The chemical problem at this site on uroporphyrinogen-III synthase from Sphingomonadales is that acidic and nonpolar side chains sit close together. A helix bearing glutamates, an aspartate and a cysteine lies beside methionines and leucines, so a binder has to cover greasy surface without stranding charged groups away from water.

Target sequence: MTPLAIIRPQPAAARTASLAQETGFDAHPHPMFELGALDWQVPAGPFDAVLISSANALRFGGDQLAGLVDLPAYVVGERTARQARAAGFDVVAEAPDGIASLVERFASGHTNILRLVGADHIAVEPPEGVHLQAVALYESRALPMPEDLAELLCGPSTVLLHSARAAEHFVEQCTAMGLARLNIALACLSPRIAEAAGRGWRAMAVPDETGDAALLECARPLCQSLG

Starting nanobody (VHH): QVQLQESGGGLVQAGGSLRLSCAASGSKVSISVVTWYRQAPGKQREWVATMLRYRPNAYASSVEGRFTLSRDNAKNTVYLQMNSLKPEDTAVYYCNLLISHRMYWGQGTQVTVSS

Here is the predicted structure of the unmutated complex.
Amino acid sequence: MTPLAIIRPQPAAARTASLAQETGFDAHPHPMFELGALDWQVPAGPFDAVLISSANALRFGGDQLAGLVDLPAYVVGERTARQARAAGFDVVAEAPDGIASLVERFASGHTNILRLVGADHIAVEPPEGVHLQAVALYESRALPMPEDLAELLCGPSTVLLHSARAAEHFVEQCTAMGLARLNIALACLSPRIAEAAGRGWRAMAVPDETGDAALLECARPLCQSLG
Amino acid sequence: QVQLQESGGGLVQAGGSLRLSCAASGSKVSISVVTWYRQAPGKQREWVATMLRYRPNAYASSVEGRFTLSRDNAKNTVYLQMNSLKPEDTAVYYCNLLISHRMYWGQGTQVTVSS
Repeated sequence: MTPLAIIRPQPAAARTASLAQETGFDAHPHPMFELGALDWQVPAGPFDAVLISSANALRFGGDQLAGLVDLPAYVVGERTARQARAAGFDVVAEAPDGIASLVERFASGHTNILRLVGADHIAVEPPEGVHLQAVALYESRALPMPEDLAELLCGPSTVLLHSARAAEHFVEQCTAMGLARLNIALACLSPRIAEAAGRGWRAMAVPDETGDAALLECARPLCQSLG
Repeated sequence: QVQLQESGGGLVQAGGSLRLSCAASGSKVSISVVTWYRQAPGKQREWVATMLRYRPNAYASSVEGRFTLSRDNAKNTVYLQMNSLKPEDTAVYYCNLLISHRMYWGQGTQVTVSS
């Protein structure tokens, strides 16, 4: 199989690489982003609940989270839910696949909700009568393309793209370095990500479902073809 | 500043051989990756072969077993040995070198294989 590059930040890059290796890929984690904590404080309230859409909020939130653990928590994803419970949060609802389905499930008494987010987060339209305030407590900093990644991409290869921002940064770095797109196939988590990556690549695939398992299965044919 | 000089192209009969060279000159250089591309008239540029530092050489299926990559680090020169040439191999061949995080392209070398 031709190599598969994973450019999402750690620790997620290692998790995706492990899953890929278990299923027969030649997986290479080469993060092009680095996560870091921001200096933040809990905004003035009142708040009835918190919304946590990423385990990164729990990883980077620091001591300020202690002031929020007695609020009910709405979480996205099973991994985030487990980590929220381990941190002392009362998880009252969880959505396995996205934040949009979760906002439809707010209890009638939960009208002032604090959303714990990264600096580069997707806007969410709250239900009528709900105030949804975001506070950024971590960020994802773009890194230059690692030399080992650039070397790998000089031959037939496949890259996983997990966000439109990752696609844009990847494309910018490929252009700056003069890498030939005709060697590189892209497996994009969504059509929006594929659109951000543009054209001229060796091949492109988008899975029908969300998640790393589906992304890897749509990438498999791309790694089995040469030239 | 690095300069690339391609050579070794020309006219050859089908079944013949040619050896393309791509030499890097300038201040002290260390070639990390060598890639060859070709472009036939009226066609898109296609990948031919790649020599990676720590992985086996990779070849397009159309040239595997006939083309061989090699390098001479002392001369900062890379080679594409092309054997059993076919008319379908007629193209302009381009070397592409990764040196110190930058890609350098050769000017192109014509290879013509007569039937």

Numbering is sequential along each chain and follows no antibody scheme. All structures and effects on binding here are computed, and none is measured. Each mutant is built on the current lead, meaning the best design so far, and compared with it.

## Positions 50 and 98

With T to N at position 50 and L to I at position 98, predicted affinity comes out behind the starting design. T50 in CDR2 hydrogen bonds to the backbone of target C154 and rests against G155, while L98 in CDR3 covers target A150, E151 and C154. Asparagine moves the polar group outward and isoleucine branches closer to the backbone, so either could spoil the fit. The mutant cannot be placed reliably on the target, and neither substitution is kept.

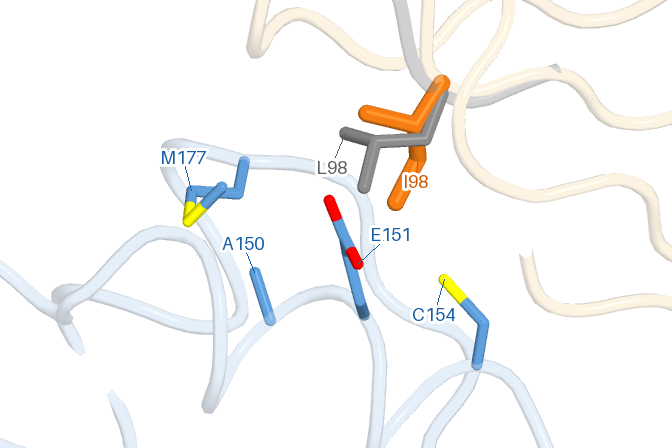
L to I at position 98, overlaid on the earlier pose, with the old side chain gray, the new one orange, and target A150, E151, C154 and M177 blue. These views use one predicted model apiece and draw its polar contacts as dashes; the text counts only contacts that most of the models share.

## Positions 55 and 103

Next come R to G at position 55 and M to Q at position 103, and the result is modelled as a looser binder than the current lead. R55 in CDR2 forms a salt bridge with target D26, which glycine cannot do. M103 in CDR3 lies against target C154, M177, G178 and L179, with a main-chain hydrogen bond to M177. Glutamine has a similar length, but its amide probably suits that nonpolar patch less well. The new contacts are uncertain, and both substitutions are dropped.

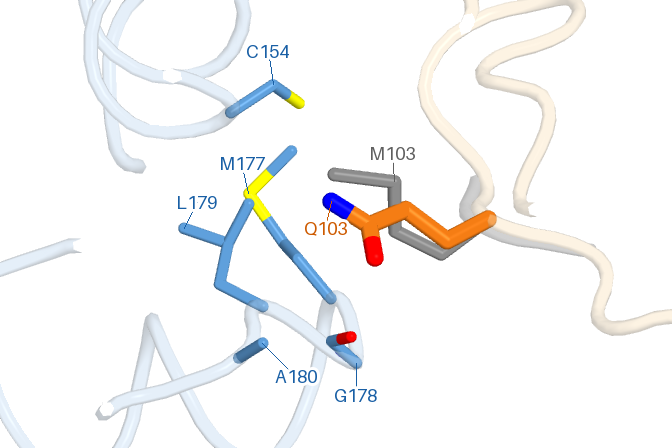
M to Q at position 103, beside target C154, M177, G178 and L179.

## Positions 33 and 55

The predicted affinity conferred by V to I at position 33 and R to G at position 55 trails that of the current lead. V33 in CDR1 touches target E151 and C154, where an extra carbon may crowd the helix. Glycine again gives up the salt bridge to target D26 and could loosen CDR2. No dependable structure separates these explanations, and the starting design stays.

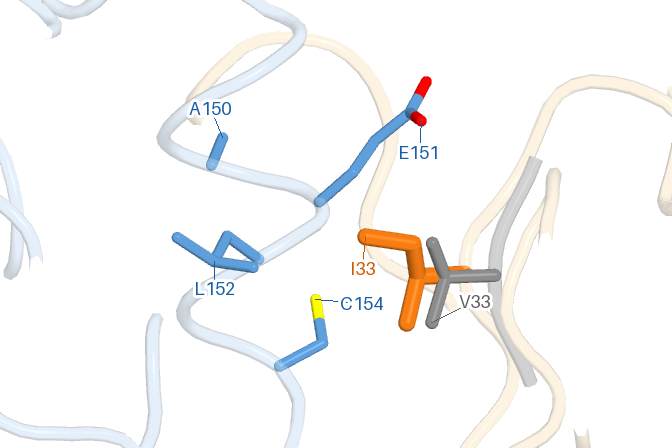
V to I at position 33, superimposed on the earlier pose near target A150, E151, L152 and C154.

## Positions 33 and 101

With V to I at position 33 and H to N at position 101 in place, binding is expected to be weaker than for the current lead. H101 in CDR3 leans on target E147 and hydrogen bonds to it. Asparagine can also donate a hydrogen bond but may fall short, though its placement is unresolved. I33 has now appeared in two losing pairs, which casts suspicion on it without isolating it. Neither change goes forward.

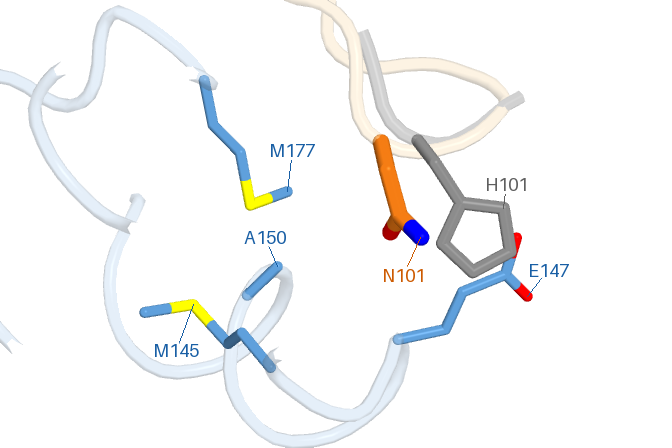
H to N at position 101, with target M145, E147, A150 and M177.

## Positions 32 and 101

For S to Y at position 32 with H to R at position 101, computed affinity is higher than the current lead's. S32 in CDR1 touches target E151, whereas Y32 finds no lasting partner. R101 trades histidine's hydrogen bond to target E147 for one to the backbone of M145, while lying along E147 and M177. Arginine's reach, and its positive charge near an acidic helix, offer a plausible explanation, although an indirect contribution from tyrosine remains possible. Both substitutions enter the current lead.

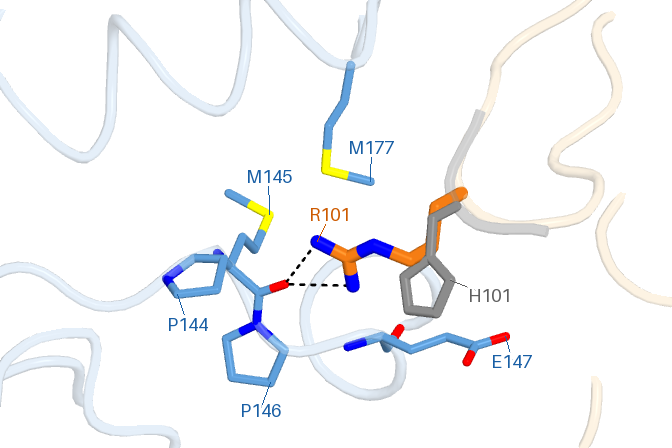
H to R at position 101, among target M145, P146, E147 and M177.

## Positions 33 and 55 on a different background

The mutant with V to I at position 33 and R to G at position 55 is predicted to bind far less strongly than the current lead. In this background, binder R55 lies against target P3 and L152 as well as pairing with D26. Glycine therefore has more to lose, which may explain the larger setback, though I33 could share the blame. The mutant's binding mode is unclear, and it is set aside.

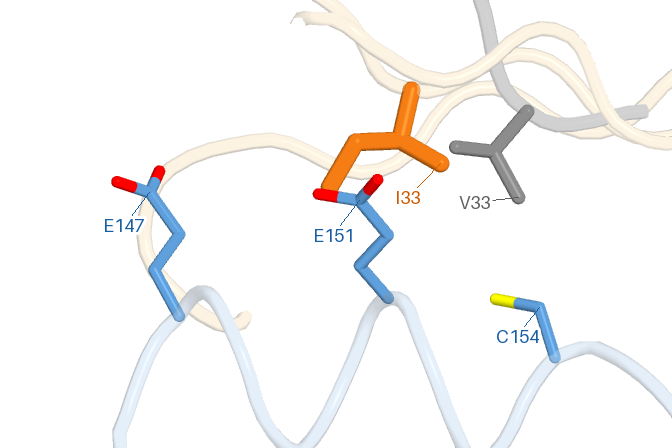
V to I at position 33, facing target E147, E151 and C154.

## Positions 53 and 103

With R to P at position 53 and M to L at position 103, modelled affinity comes out far behind the current lead. R53 in CDR2 forms a salt bridge with target E151. Proline removes that charge and restricts the loop's backbone. Leucine keeps position 103 nonpolar, but its branched shape may fit target C154, G178 and L179 less well than flexible methionine. No trustworthy complex emerges, and both are dropped.

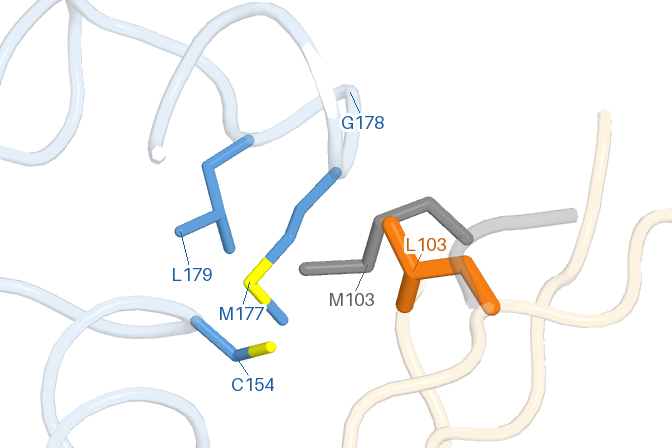
M to L at position 103, next to target C154, M177, G178 and L179.

## Prolines at 53 and 103

Here R to P at position 53 is paired with M to P at position 103, giving a far looser predicted binder than the current lead. The salt bridge to target E151 is again forfeited. P103 also lacks methionine's reach toward target C154 and L179, and has no backbone NH to donate. Either proline might distort its loop, but the geometry is too uncertain to tell. The current lead stands.

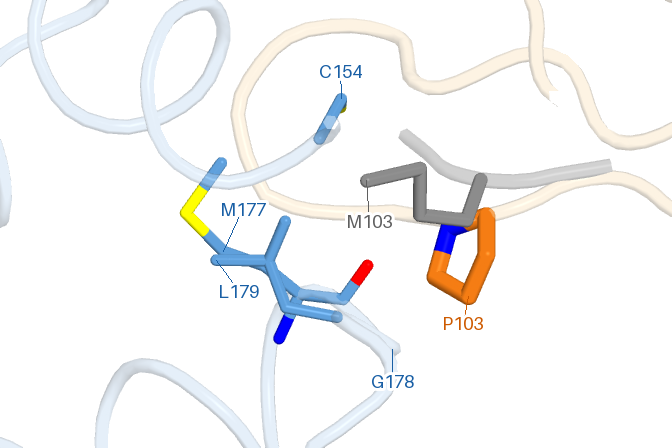
M to P at position 103, mapped onto the earlier pose beside target C154, M177, G178 and L179.

## Position 52

The computed affinity conferred by L to R at position 52 exceeds that of the current lead. L52 in CDR2 only grazes target E151 and G155. R52 settles against target L152 and G155 and hydrogen bonds to the backbones of L152 and P156. This is a single substitution, so the credit is its own. The likely reason is that a long side chain tipped with hydrogen bond donors can satisfy exposed carbonyls that leucine cannot. R52 is carried forward.

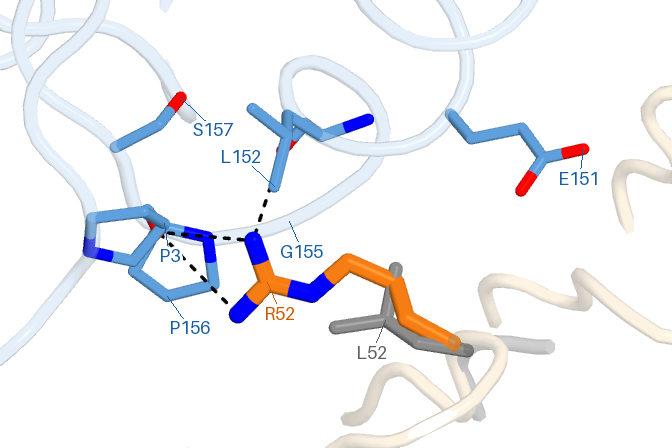
L to R at position 52, near target E151, L152, G155 and P156.

## Position 53

With R to F at position 53 in place, predicted binding is far weaker than for the current lead. Phenylalanine is bulky too, but cannot replace arginine's salt bridge to target E151. Although the ring's location is uncertain, this isolated change suggests that pairing with the acidic helix matters greatly. Losing that pairing could also account for both P53 mutants. R53 stays.

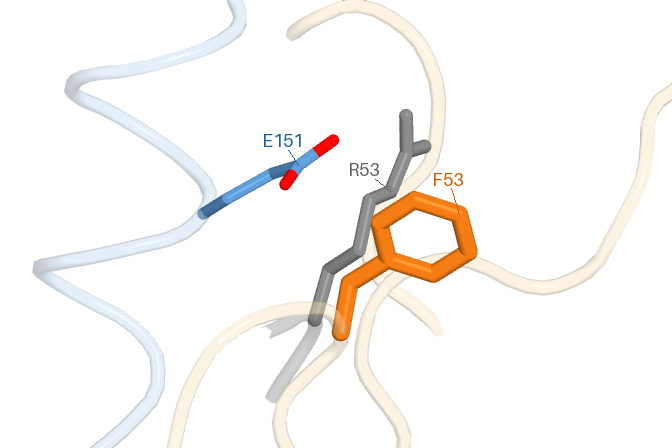
R to F at position 53, overlaid on the earlier pose opposite target E151.

## Threonine at 33, isoleucine at 101

For V to T at position 33 with R to I at position 101, modelled affinity is higher than the current lead's. Threonine is shaped much like valine, and its hydroxyl adds a hydrogen bond to target E151, though the contact with C154 goes. I101 gives up arginine's bond to the target M145 backbone and its contact with P146, and instead sits against M145, E147 and A150. Positive charge therefore seems dispensable at 101.

The wider interface shifts too. In the binder's framework, Y37 gains a hydrogen bond to the backbone of target C154, Q44 meets target L182, and W47 meets target G155. Binder T35 and R52 lose their bonds to the backbones of target C154 and L152, respectively, and binder T50 leaves target G155. The gain cannot be assigned to either substitution, and both join the current lead.

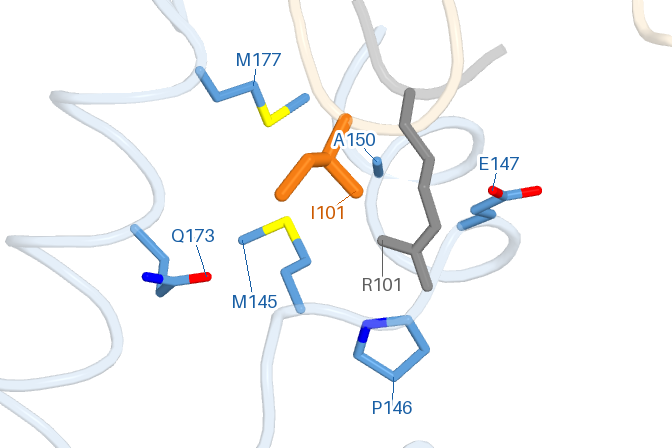
R to I at position 101, among target M145, P146, E147 and A150.

## Positions 101 and 103

The mutant with I to M at position 101 and M to E at position 103 is expected to bind far less strongly than the current lead. Methionine could plausibly cover the surface that I101 occupies on target M145 and A150. Glutamate looks more costly, since it would bring a negative charge against target C154, M177 and L179, near an already acidic helix. That is an inference without a reliable structure behind it. Neither is kept.

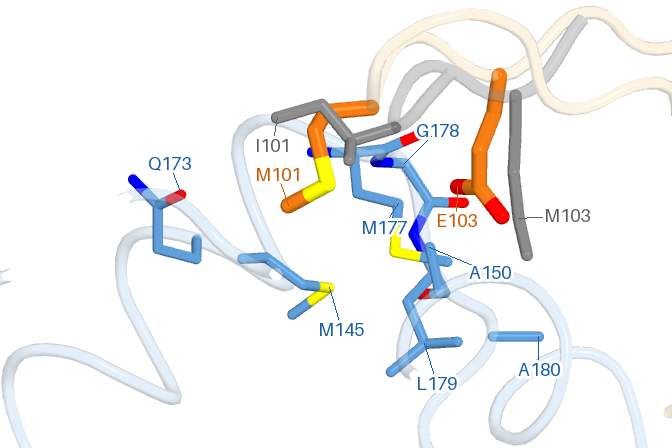
I to M at position 101 and M to E at position 103, placed on the earlier pose with target M145, A150, M177 and L179.

## Positions 33 and 35

With T to Y at position 33 and T to L at position 35, predicted affinity comes out far behind the current lead. In CDR1, T33 hydrogen bonds to target E151, and T35 just brushes target C154. Both replacements are larger, and tyrosine puts its hydroxyl much farther out. Crowding against the helix is a reasonable guess, though the new contacts cannot be established. Both threonines stay.

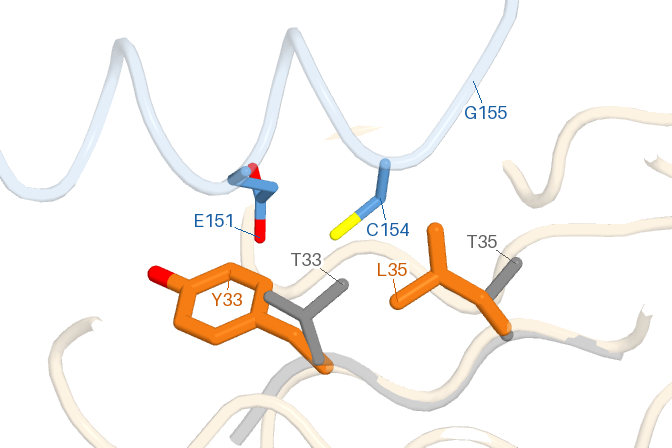
T to Y at position 33 and T to L at position 35, superimposed on the earlier pose by target E151, C154 and G155.

## Lysine at 53, tryptophan at 103

The substitutions are R to K at position 53 and M to W at position 103, and the result is computed to be a far looser binder than the current lead. R53 now forms salt bridges with target E147, D148 and E151. Lysine keeps the charge but lacks the broad guanidinium group that can span several carboxylates. Tryptophan may be too large for methionine's place among target C154, M177 and L179. Either could be responsible, as the mutant finds no convincing position on the target, and both are dropped.

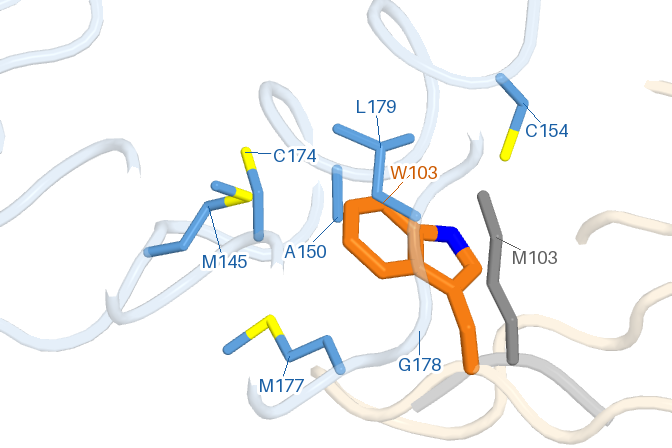
M to W at position 103, surrounded by target M145, C154, M177 and L179.

## The best design and what the target wants

The top-ranked design carries Y32, T33, R52 and I101. Its predicted binding is far better than the starting design's, with moderate confidence in the modelled interface.

Final sequence: QVQLQESGGGLVQAGGSLRLSCAASGSKVSIYTVTWYRQAPGKQREWVATMRRYRPNAYASSVEGRFTLSRDNAKNTVYLQMNSLKPEDTAVYYCNLLISIRMYWGQGTQVTVSS

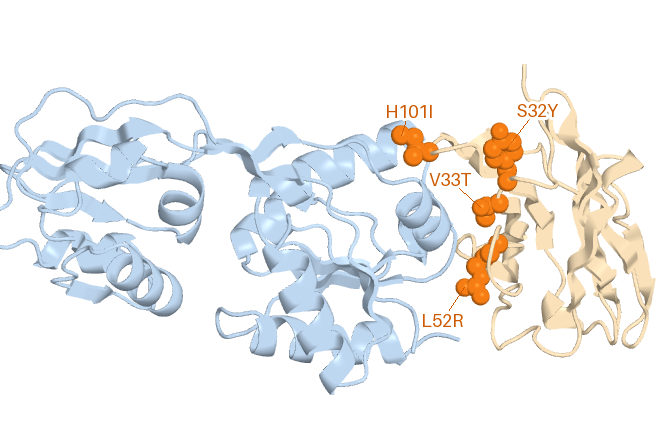
The whole final complex, with the target pale blue, the binder pale orange, and side chains that differ from the start as orange spheres.

The predictions favor arginines in CDR2 facing the acidic helix. R53, paired with target E147, D148 and E151, and R52 have the cleanest support, because both positions are tested alone. Exact partners are less secure: in the final model, R52 rests on target E151 without its earlier backbone bonds, and R55 pairs with E151 in place of D26. Small hydroxyl side chains complete the polar side, with binder T33 bonding to target E151 and binder S100 to target E147. Y32 has no demonstrated role.

On the nonpolar side, the predictions favor medium-sized hydrophobic residues in CDR3: L98 over target A150 and C154, I101 by target M145, and M103 against target C154, M177 and L179. Framework Y37, Q44 and W47 extend the contact.

They argue against removing the CDR2 arginines, enlarging positions 33 and 35, or making position 103 polar, charged, rigid or bulky. Apart from positions 52 and 53, those warnings rest on paired substitutions, so treat them as tendencies.